# An antibody Fv against the N-terminal tail and strands of GroES

A lysine near the N terminus was the site's most distinctive residue, offering both a positive charge and an accessible backbone on a tail beside a patch of β-strands. The target was the co-chaperonin GroES from a Patescibacteria group bacterium. All structures and outcomes here reflect how a predictive model saw the interface, and none was measured at the bench.

Target sequence: MAKKPNIEPLGENVLIEPAKSNSKTASGIVLPDTSEEKPQEGVVIAVGMDKKIKVKAGQKVIYSKYSGNEIKIGEAEYLLVKNEDILAIVK

Starting Fv: VH: QVQLVQSGAEVKKPGASVKVSCKASGYDFRYSYLHWVRQAPGQGLEWMGWIIPGADYTNYAQKFQGRVTMTRDTSISTAYMELSRLRSDDTAVYYCARSRTKENSLIYYGLAYWGQGTLVTVSS VL: DIQMTQSPSSLSASVGDRVTITCRASQSVGDDLNWYQQKPGKAPKLLIYAASNLQSGVPSRFSGSGSGTDFTLTISSLQPEDFATYYCQQDDYYPLTFGQGTKVEIK

The predicted pose of the binder on its target:
Amino acid sequence: MAKKPNIEPLGENVLIEPAKSNSKTASGIVLPDTSEEKPQEGVVIAVGMDKKIKVKAGQKVIYSKYSGNEIKIGEAEYLLVKNEDILAIVK
Amino acid sequence: QVQLVQSGAEVKKPGASVKVSCKASGYDFRYSYLHWVRQAPGQGLEWMGWIIPGADYTNYAQKFQGRVTMTRDTSISTAYMELSRLRSDDTAVYYCARSRTKENSLIYYGLAYWGQGTLVTVSS
Amino acid sequence: DIQMTQSPSSLSASVGDRVTITCRASQSVGDDLNWYQQKPGKAPKLLIYAASNLQSGVPSRFSGSGSGTDFTLTISSLQPEDFATYYCQQDDYYPLTFGQGTKVEIK
């Protein structure tokens, strides 16, 4: 059973739920599931209080490939990344 | 003032699909969970899933996986729940509901705001 | 799925009575337990969130307690407008699950 995340990031940290790898050709680019290139897209679950943070909970974002600390909550995996490692908001 | 207004009652035959709408106002529709919960006549409440409208990100209860689709149109702050291959035991009142939220977090407790409900009757 | 079992299924009480409803989860849900009131023909109304926190606008005669698997909703002095069905609901694990409900009737 998937457990609801219950983590409040501090400082410049941002809690992200990573997206699964997309192997479909619908976007015109096929990314290998088995490469070291992890999906770099995720949904912001919570943000710290630092005013430099410009992303909001609920947004889809692109983040740095090797950023953050992986956190397991039950069977689900999350990332705790620094604001500087968040590269873009997906519209 | 948070308000969720749902589309009107529907009567459907087995095998058909239904699409219920939920128009949100009084908050930023994009950045909170919007849940769908149903209640069969004289029965308790059953969670179907949620959507984060801005991210177009969904989580469905396994029971409905493959039959339910939750979507939204952010330009009119409206969420949709579509349930396909209807059968008589899908007869229920369908609610949209928004979780409690706090600034900077989707981590929350409880469904604080509810639509008025939409009765869907499935009968031959 | 986490099963939520309420007790009793129904009760009758007089105005002014102290009413207690219990909810048991099939495994620990920590403090992630909410209580709702539902009147006939109406949507549920959140009363208590995270086991013991009173939702804004809810009368102080309502209170919640418990943690882990055993939870209690208490109405300290029952009022005529408290005729309703009450549901507990856990939101620690997916799918979110509700108790079967407790119908409270006023004598």

Numbering ran sequentially along each chain, following no antibody scheme. Antibody residues are marked heavy or light.

At the start, light D91, D92, Y93 and Y94 of CDR-L3 held the target's tail from M1 to K4. CDR-H3 made backbone hydrogen bonds to target K4, I45 and V47, while CDR-H1 and CDR-H2 covered target E17, V43 and G58 to K60. Each variant was compared with the parent sequence, the best design up to that point.

## Heavy S105Y

Heavy S105Y scored below the parent sequence. This CDR-H3 serine had only grazed target I45, A46 and A57. The tyrosine packed against target E8 and A46, but heavy Y109 lost its hydrogen bond to target N6. The ring may have been too bulky between neighbours that bonded to the target's backbone.

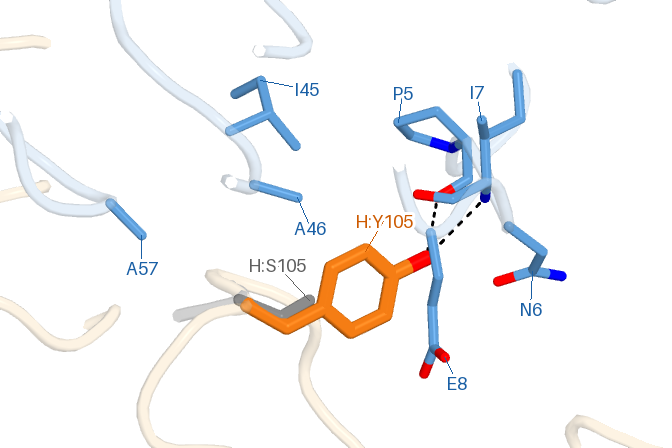
Heavy S105Y near target E8, I45, A46 and A57, with the old side chain gray, the new one orange and target residues blue. Each close-up shows one of several predicted models, with close polar atoms joined by dashes; the text follows the consensus of the predictions, so the two can differ.

## Heavy Y109L

With heavy Y109L, in CDR-H3, predicted affinity rose. The tyrosine had hydrogen-bonded to target N6, whereas the leucine made no lasting contact, so the benefit was probably indirect. Heavy I107 moved its packing from target N6 to K4 and I45, and light D32 settled against target K4. Heavy Y57 lost its hydrogen bond to target E17, and heavy L106 its packing on target I45. The substitution was carried forward.

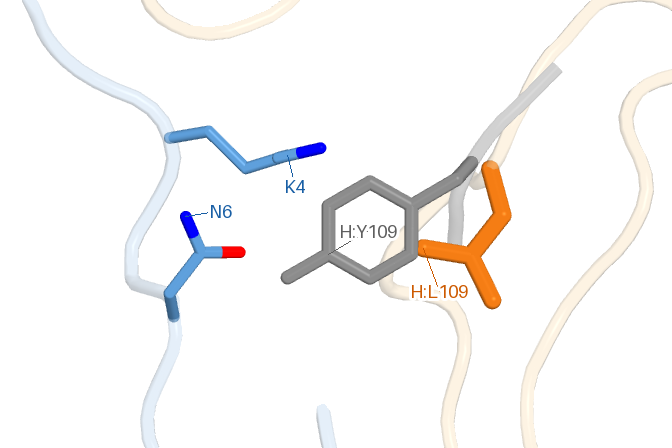
Heavy Y109L with target K4 and N6.

## Heavy Y57L

Predicted binding was weaker with heavy Y57L. In the parent sequence, this CDR-H2 tyrosine lay across target A19, G42, V43 and K60, but leucine reached only V43. A branched aliphatic side chain apparently could not cover the same surface as a flat ring.

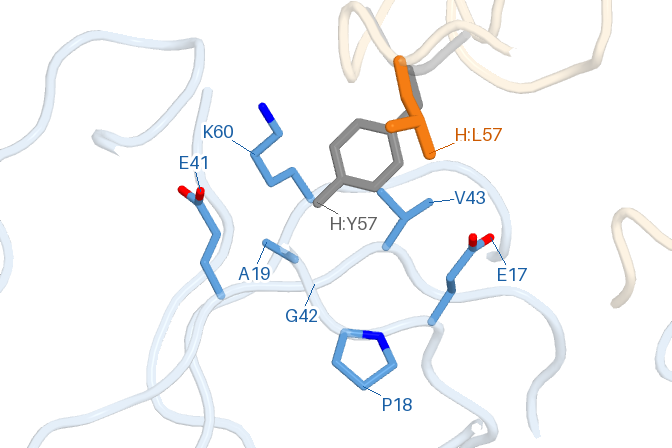
Heavy Y57L with target A19, G42, V43 and K60.

## Heavy A55E

Heavy A55E made the modelled interface deteriorate sharply. The CDR-H2 alanine had nestled against target V43 and K60, hydrogen-bonding to K60 through its backbone. Glutamate lay against target G58 and Q59 instead, and the Fv shifted. Despite new contacts elsewhere, heavy Y31 left those residues and heavy L106 lost its backbone bond to target I45. There was probably too little room for glutamate, however attractive the nearby lysine.

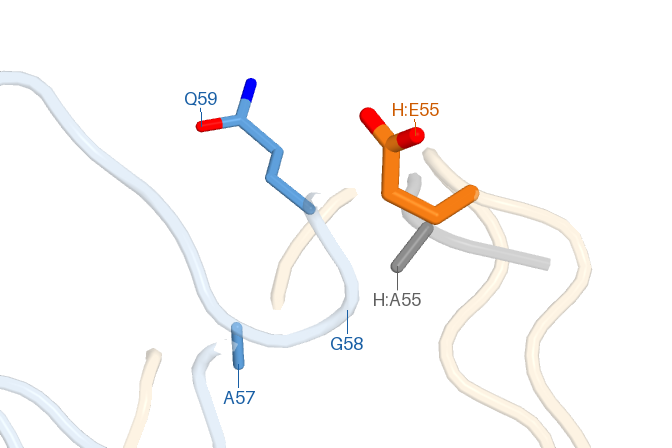
Heavy A55E with target A57, G58 and Q59, the old binder laid onto the new pose.

## Heavy Y57D and light Y94W

Together, heavy Y57D and light Y94W left computed binding about level. The aspartate kept only target V43 from the tyrosine's footprint and brought a like charge close to target E17. The CDR-L3 tryptophan preserved the packing and backbone bond to target A2. The contacts did not explain why the apparent loss at heavy 57 cost nothing overall, and neither substitution was kept.

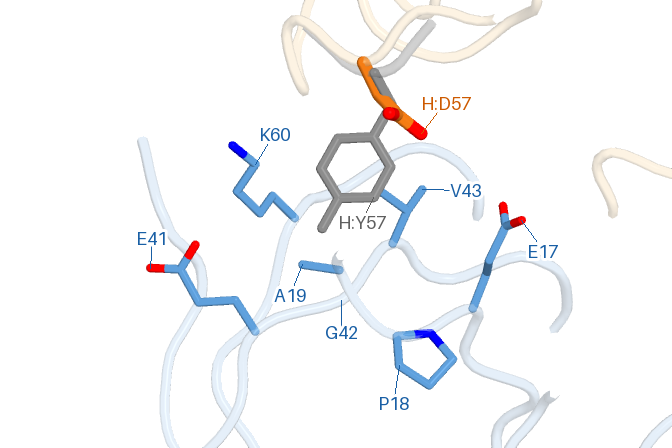
Heavy Y57D with target E17, A19, G42, V43 and K60.

## Heavy Y108K

Computed binding went down steeply with heavy Y108K. The CDR-H3 tyrosine had packed on target K4 and hydrogen-bonded to it through the backbone, while the lysine found no stable partner. The Fv moved, and heavy A55 lost its hold on target K60. Repulsion from the target's lysine-rich tail was a plausible cause.

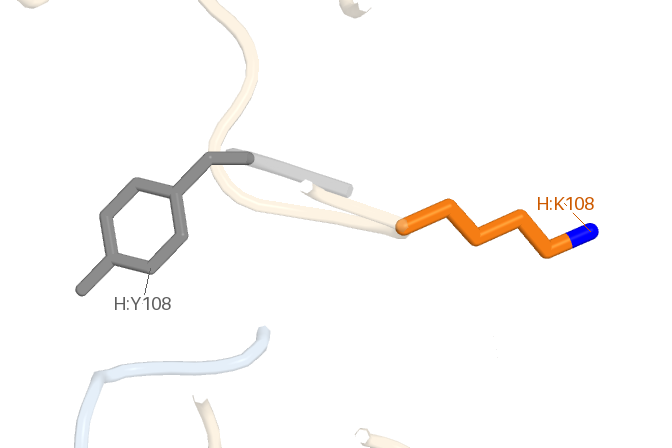
Heavy Y108K, the old binder laid onto the new pose, with no target residue near enough to draw.

## Heavy Y57W

The modelled interface improved with heavy Y57W. Tryptophan retained the tyrosine's contacts with target A19, G42, V43 and K60, extended onto E17 and P18, and hydrogen-bonded to E17. Heavy I52 also gained packing on target V43. The indole seemed well suited to this patch, offering a broad face and an NH donor. This variant became the parent sequence.

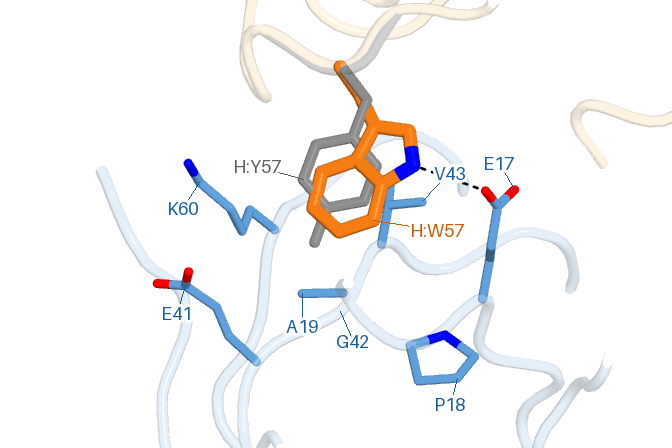
Heavy Y57W with target E17, P18, A19, G42, V43 and K60.

## Light G30D

Light G30D made no real difference to predicted affinity. The CDR-L1 glycine had no persistent target contact, and the aspartate formed a salt bridge with target K3. That lysine was already paired with light D92, so another acid may have had little to add. Glycine stayed.

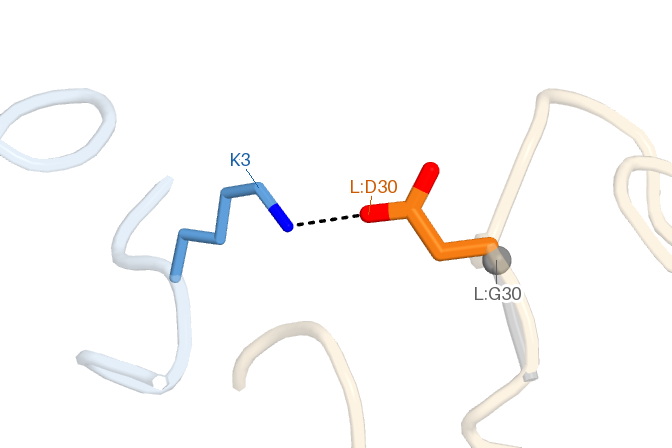
Light G30D with target K3.

## Heavy A55S

Predicted affinity fell with heavy A55S. Serine still packed on target K60 but lacked the alanine's backbone hydrogen bond to it. Nearby, heavy W57 lost its bond to target E17 and its packing on K60, and heavy I52 left target V43. Even an added hydroxyl seemed to unsettle the close fit of CDR-H2.

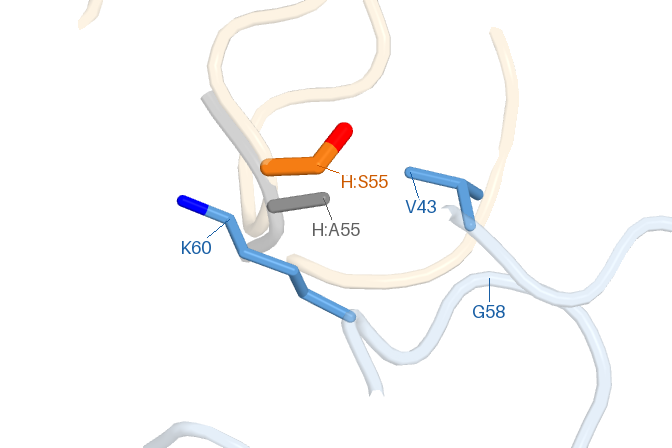
Heavy A55S with target V43, G58 and K60.

## Light Y93F and light Y94N

The variant combining light Y93F and Y94N scored about the same as the parent sequence and was not kept. Phenylalanine packed on target M1 and K3 as tyrosine had, suggesting that the hydroxyl was dispensable. Asparagine gave up packing on target A2 but preserved the backbone bond to it, which required no particular side chain.

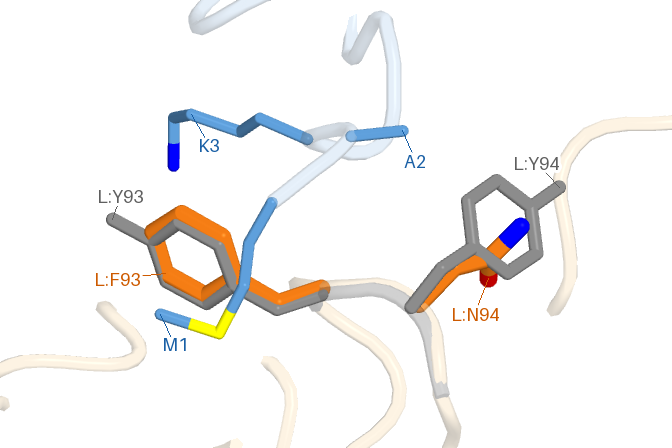
Light Y93F and Y94N with target M1, A2 and K3.

## Heavy W57N

Heavy W57N scored below the parent sequence. Of the surface under the indole, asparagine touched only target V43, and the hydrogen bond to target E17 disappeared. Heavy I52 also lost its packing on target V43. As with leucine, reduced coverage was the likely cost.

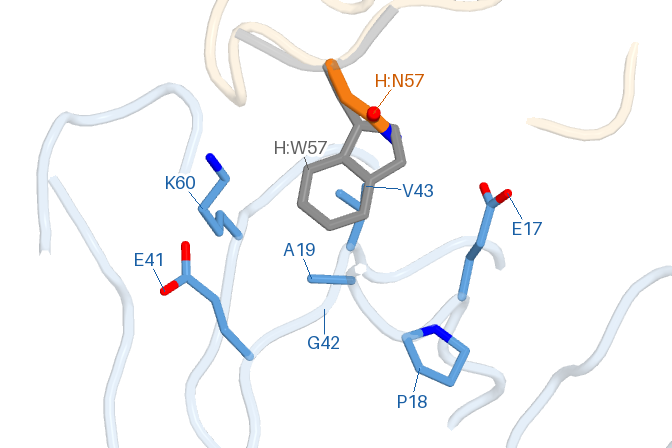
Heavy W57N with target E17, P18, A19, G42, V43 and K60.

## Heavy L106A

Computed binding went down with heavy L106A. Alanine maintained this CDR-H3 position's backbone bond to target I45 but could not reach target A57 and G58, where the leucine had rested. Light D32 also lost contact with target K4. The leucine's hydrophobic packing therefore appeared to contribute beyond the backbone bond.

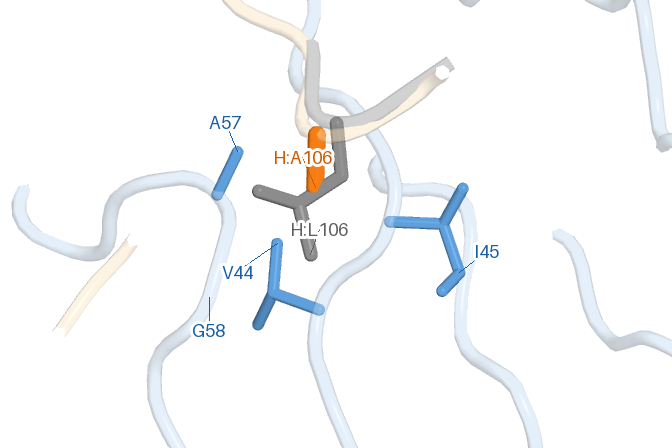
Heavy L106A with target V44, I45, A57 and G58.

## Heavy N104Y

Predicted binding was much weaker with heavy N104Y. The tyrosine kept the CDR-H3 asparagine's backbone bond and packing with target V47, and also reached target M49. Elsewhere, heavy I107 gained target P5, while heavy I52 lost target V43 and light D32 lost target K4. These modest changes did not account for so large a drop.

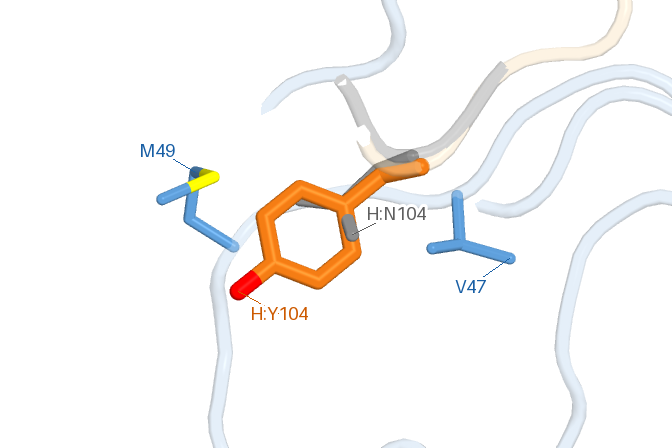
Heavy N104Y with target V47 and M49.

## Heavy I52L and heavy Y108E

Predicted affinity rose when heavy I52L and Y108E were made together. The CDR-H2 leucine packed on target V43 and G58, as isoleucine had. The glutamate replaced the tyrosine's packing and backbone bond to target K4 with a salt bridge. Heavy K102 gained a hydrogen bond to target N6 and heavy L106 packed on target I45, although heavy W57 lost its bond to target E17.

Charge complementarity would fit both this result and the failure of lysine at heavy 108, but neither substitution was tested alone, so the credit could not be assigned. Both were carried forward.

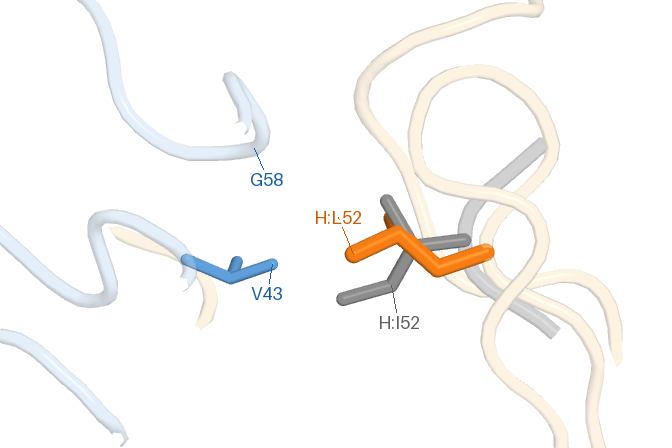
Heavy I52L with target V43 and G58.

## Heavy D56F and light D31N

Computed binding held steady with heavy D56F and light D31N. Neither the CDR-H2 position nor the CDR-L1 position engaged the target consistently, before or after, which probably explained the indifference. The parent sequence was retained.

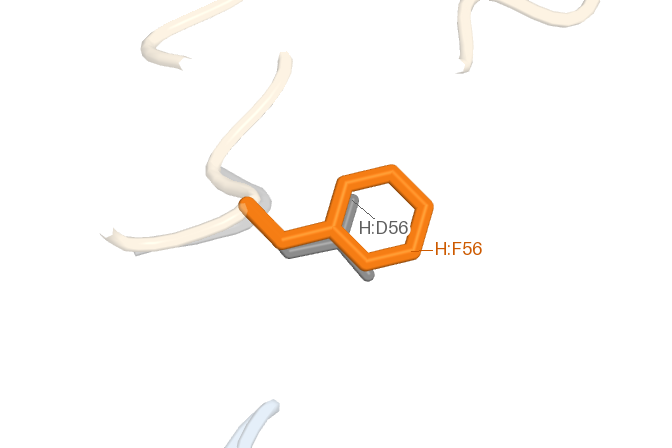
Heavy D56F, with no target residue near enough to draw.

## Light G30D

Tried on the newer parent sequence, light G30D again left predicted affinity essentially unchanged. Aspartate once more formed a salt bridge with target K3 where glycine had made no lasting contact. An exposed ion pair often barely repays the water it displaces, which may have applied here. It was not adopted.

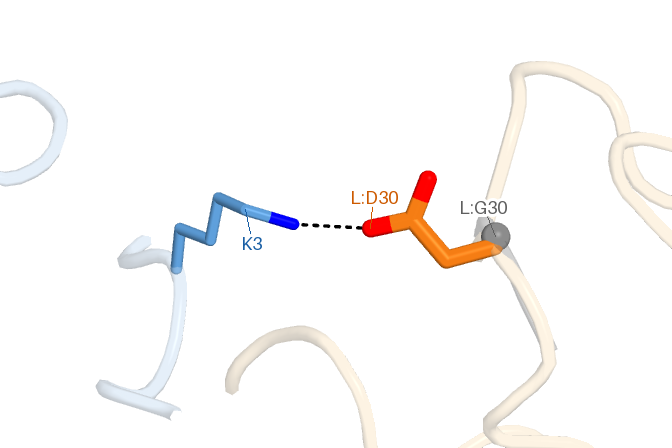
Light G30D with target K3.

## The final design

The best design carried heavy I52L, Y57W, Y108E and Y109L with the original light chain. It scored far above the start, and its interface was predicted with confidence.

Final Fv: VH: QVQLVQSGAEVKKPGASVKVSCKASGYDFRYSYLHWVRQAPGQGLEWMGWILPGADWTNYAQKFQGRVTMTRDTSISTAYMELSRLRSDDTAVYYCARSRTKENSLIELGLAYWGQGTLVTVSS VL: DIQMTQSPSSLSASVGDRVTITCRASQSVGDDLNWYQQKPGKAPKLLIYAASNLQSGVPSRFSGSGSGTDFTLTISSLQPEDFATYYCQQDDYYPLTFGQGTKVEIK

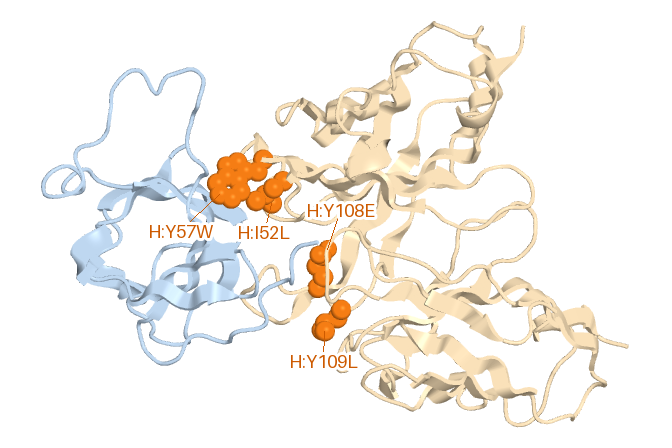
The final complex, with the target pale blue, the binder pale orange and side chains that differ from the start as orange spheres.

## What the target wanted from a binder

The predictions favored a binder that gripped the tail and the strands together. On the tail, light D91, D92 and Y94 made backbone bonds to target A2 and K4, and light Y93 laid a ring over target M1 to K3. Light D92 and heavy E108 paired with target K3 and K4 respectively, though the glutamate was only tested alongside heavy L52. Heavy 109 did better as leucine than as tyrosine, without any steady contact of its own.

Along the strands, heavy N104 and L106 bonded to the backbone of target V47 and I45. The model preferred compact asparagine and serine at heavy 104 and 105, and a hydrophobic side chain long enough to reach target A57 and G58 at heavy 106. In CDR-H2 it favored alanine at heavy 55, against target K60, and a broad aromatic at heavy 57, with tryptophan the best tried over target E17 to A19, G42 and V43.

The predictions argued against lysine at heavy 108, tyrosine at heavy 104 or 105, enlarging heavy 55, and shrinking heavy 57 or 106 on its own. An extra salt bridge to target K3 and changes at positions away from the target brought no computed benefit in the light 30, light 31 and heavy 56 variants.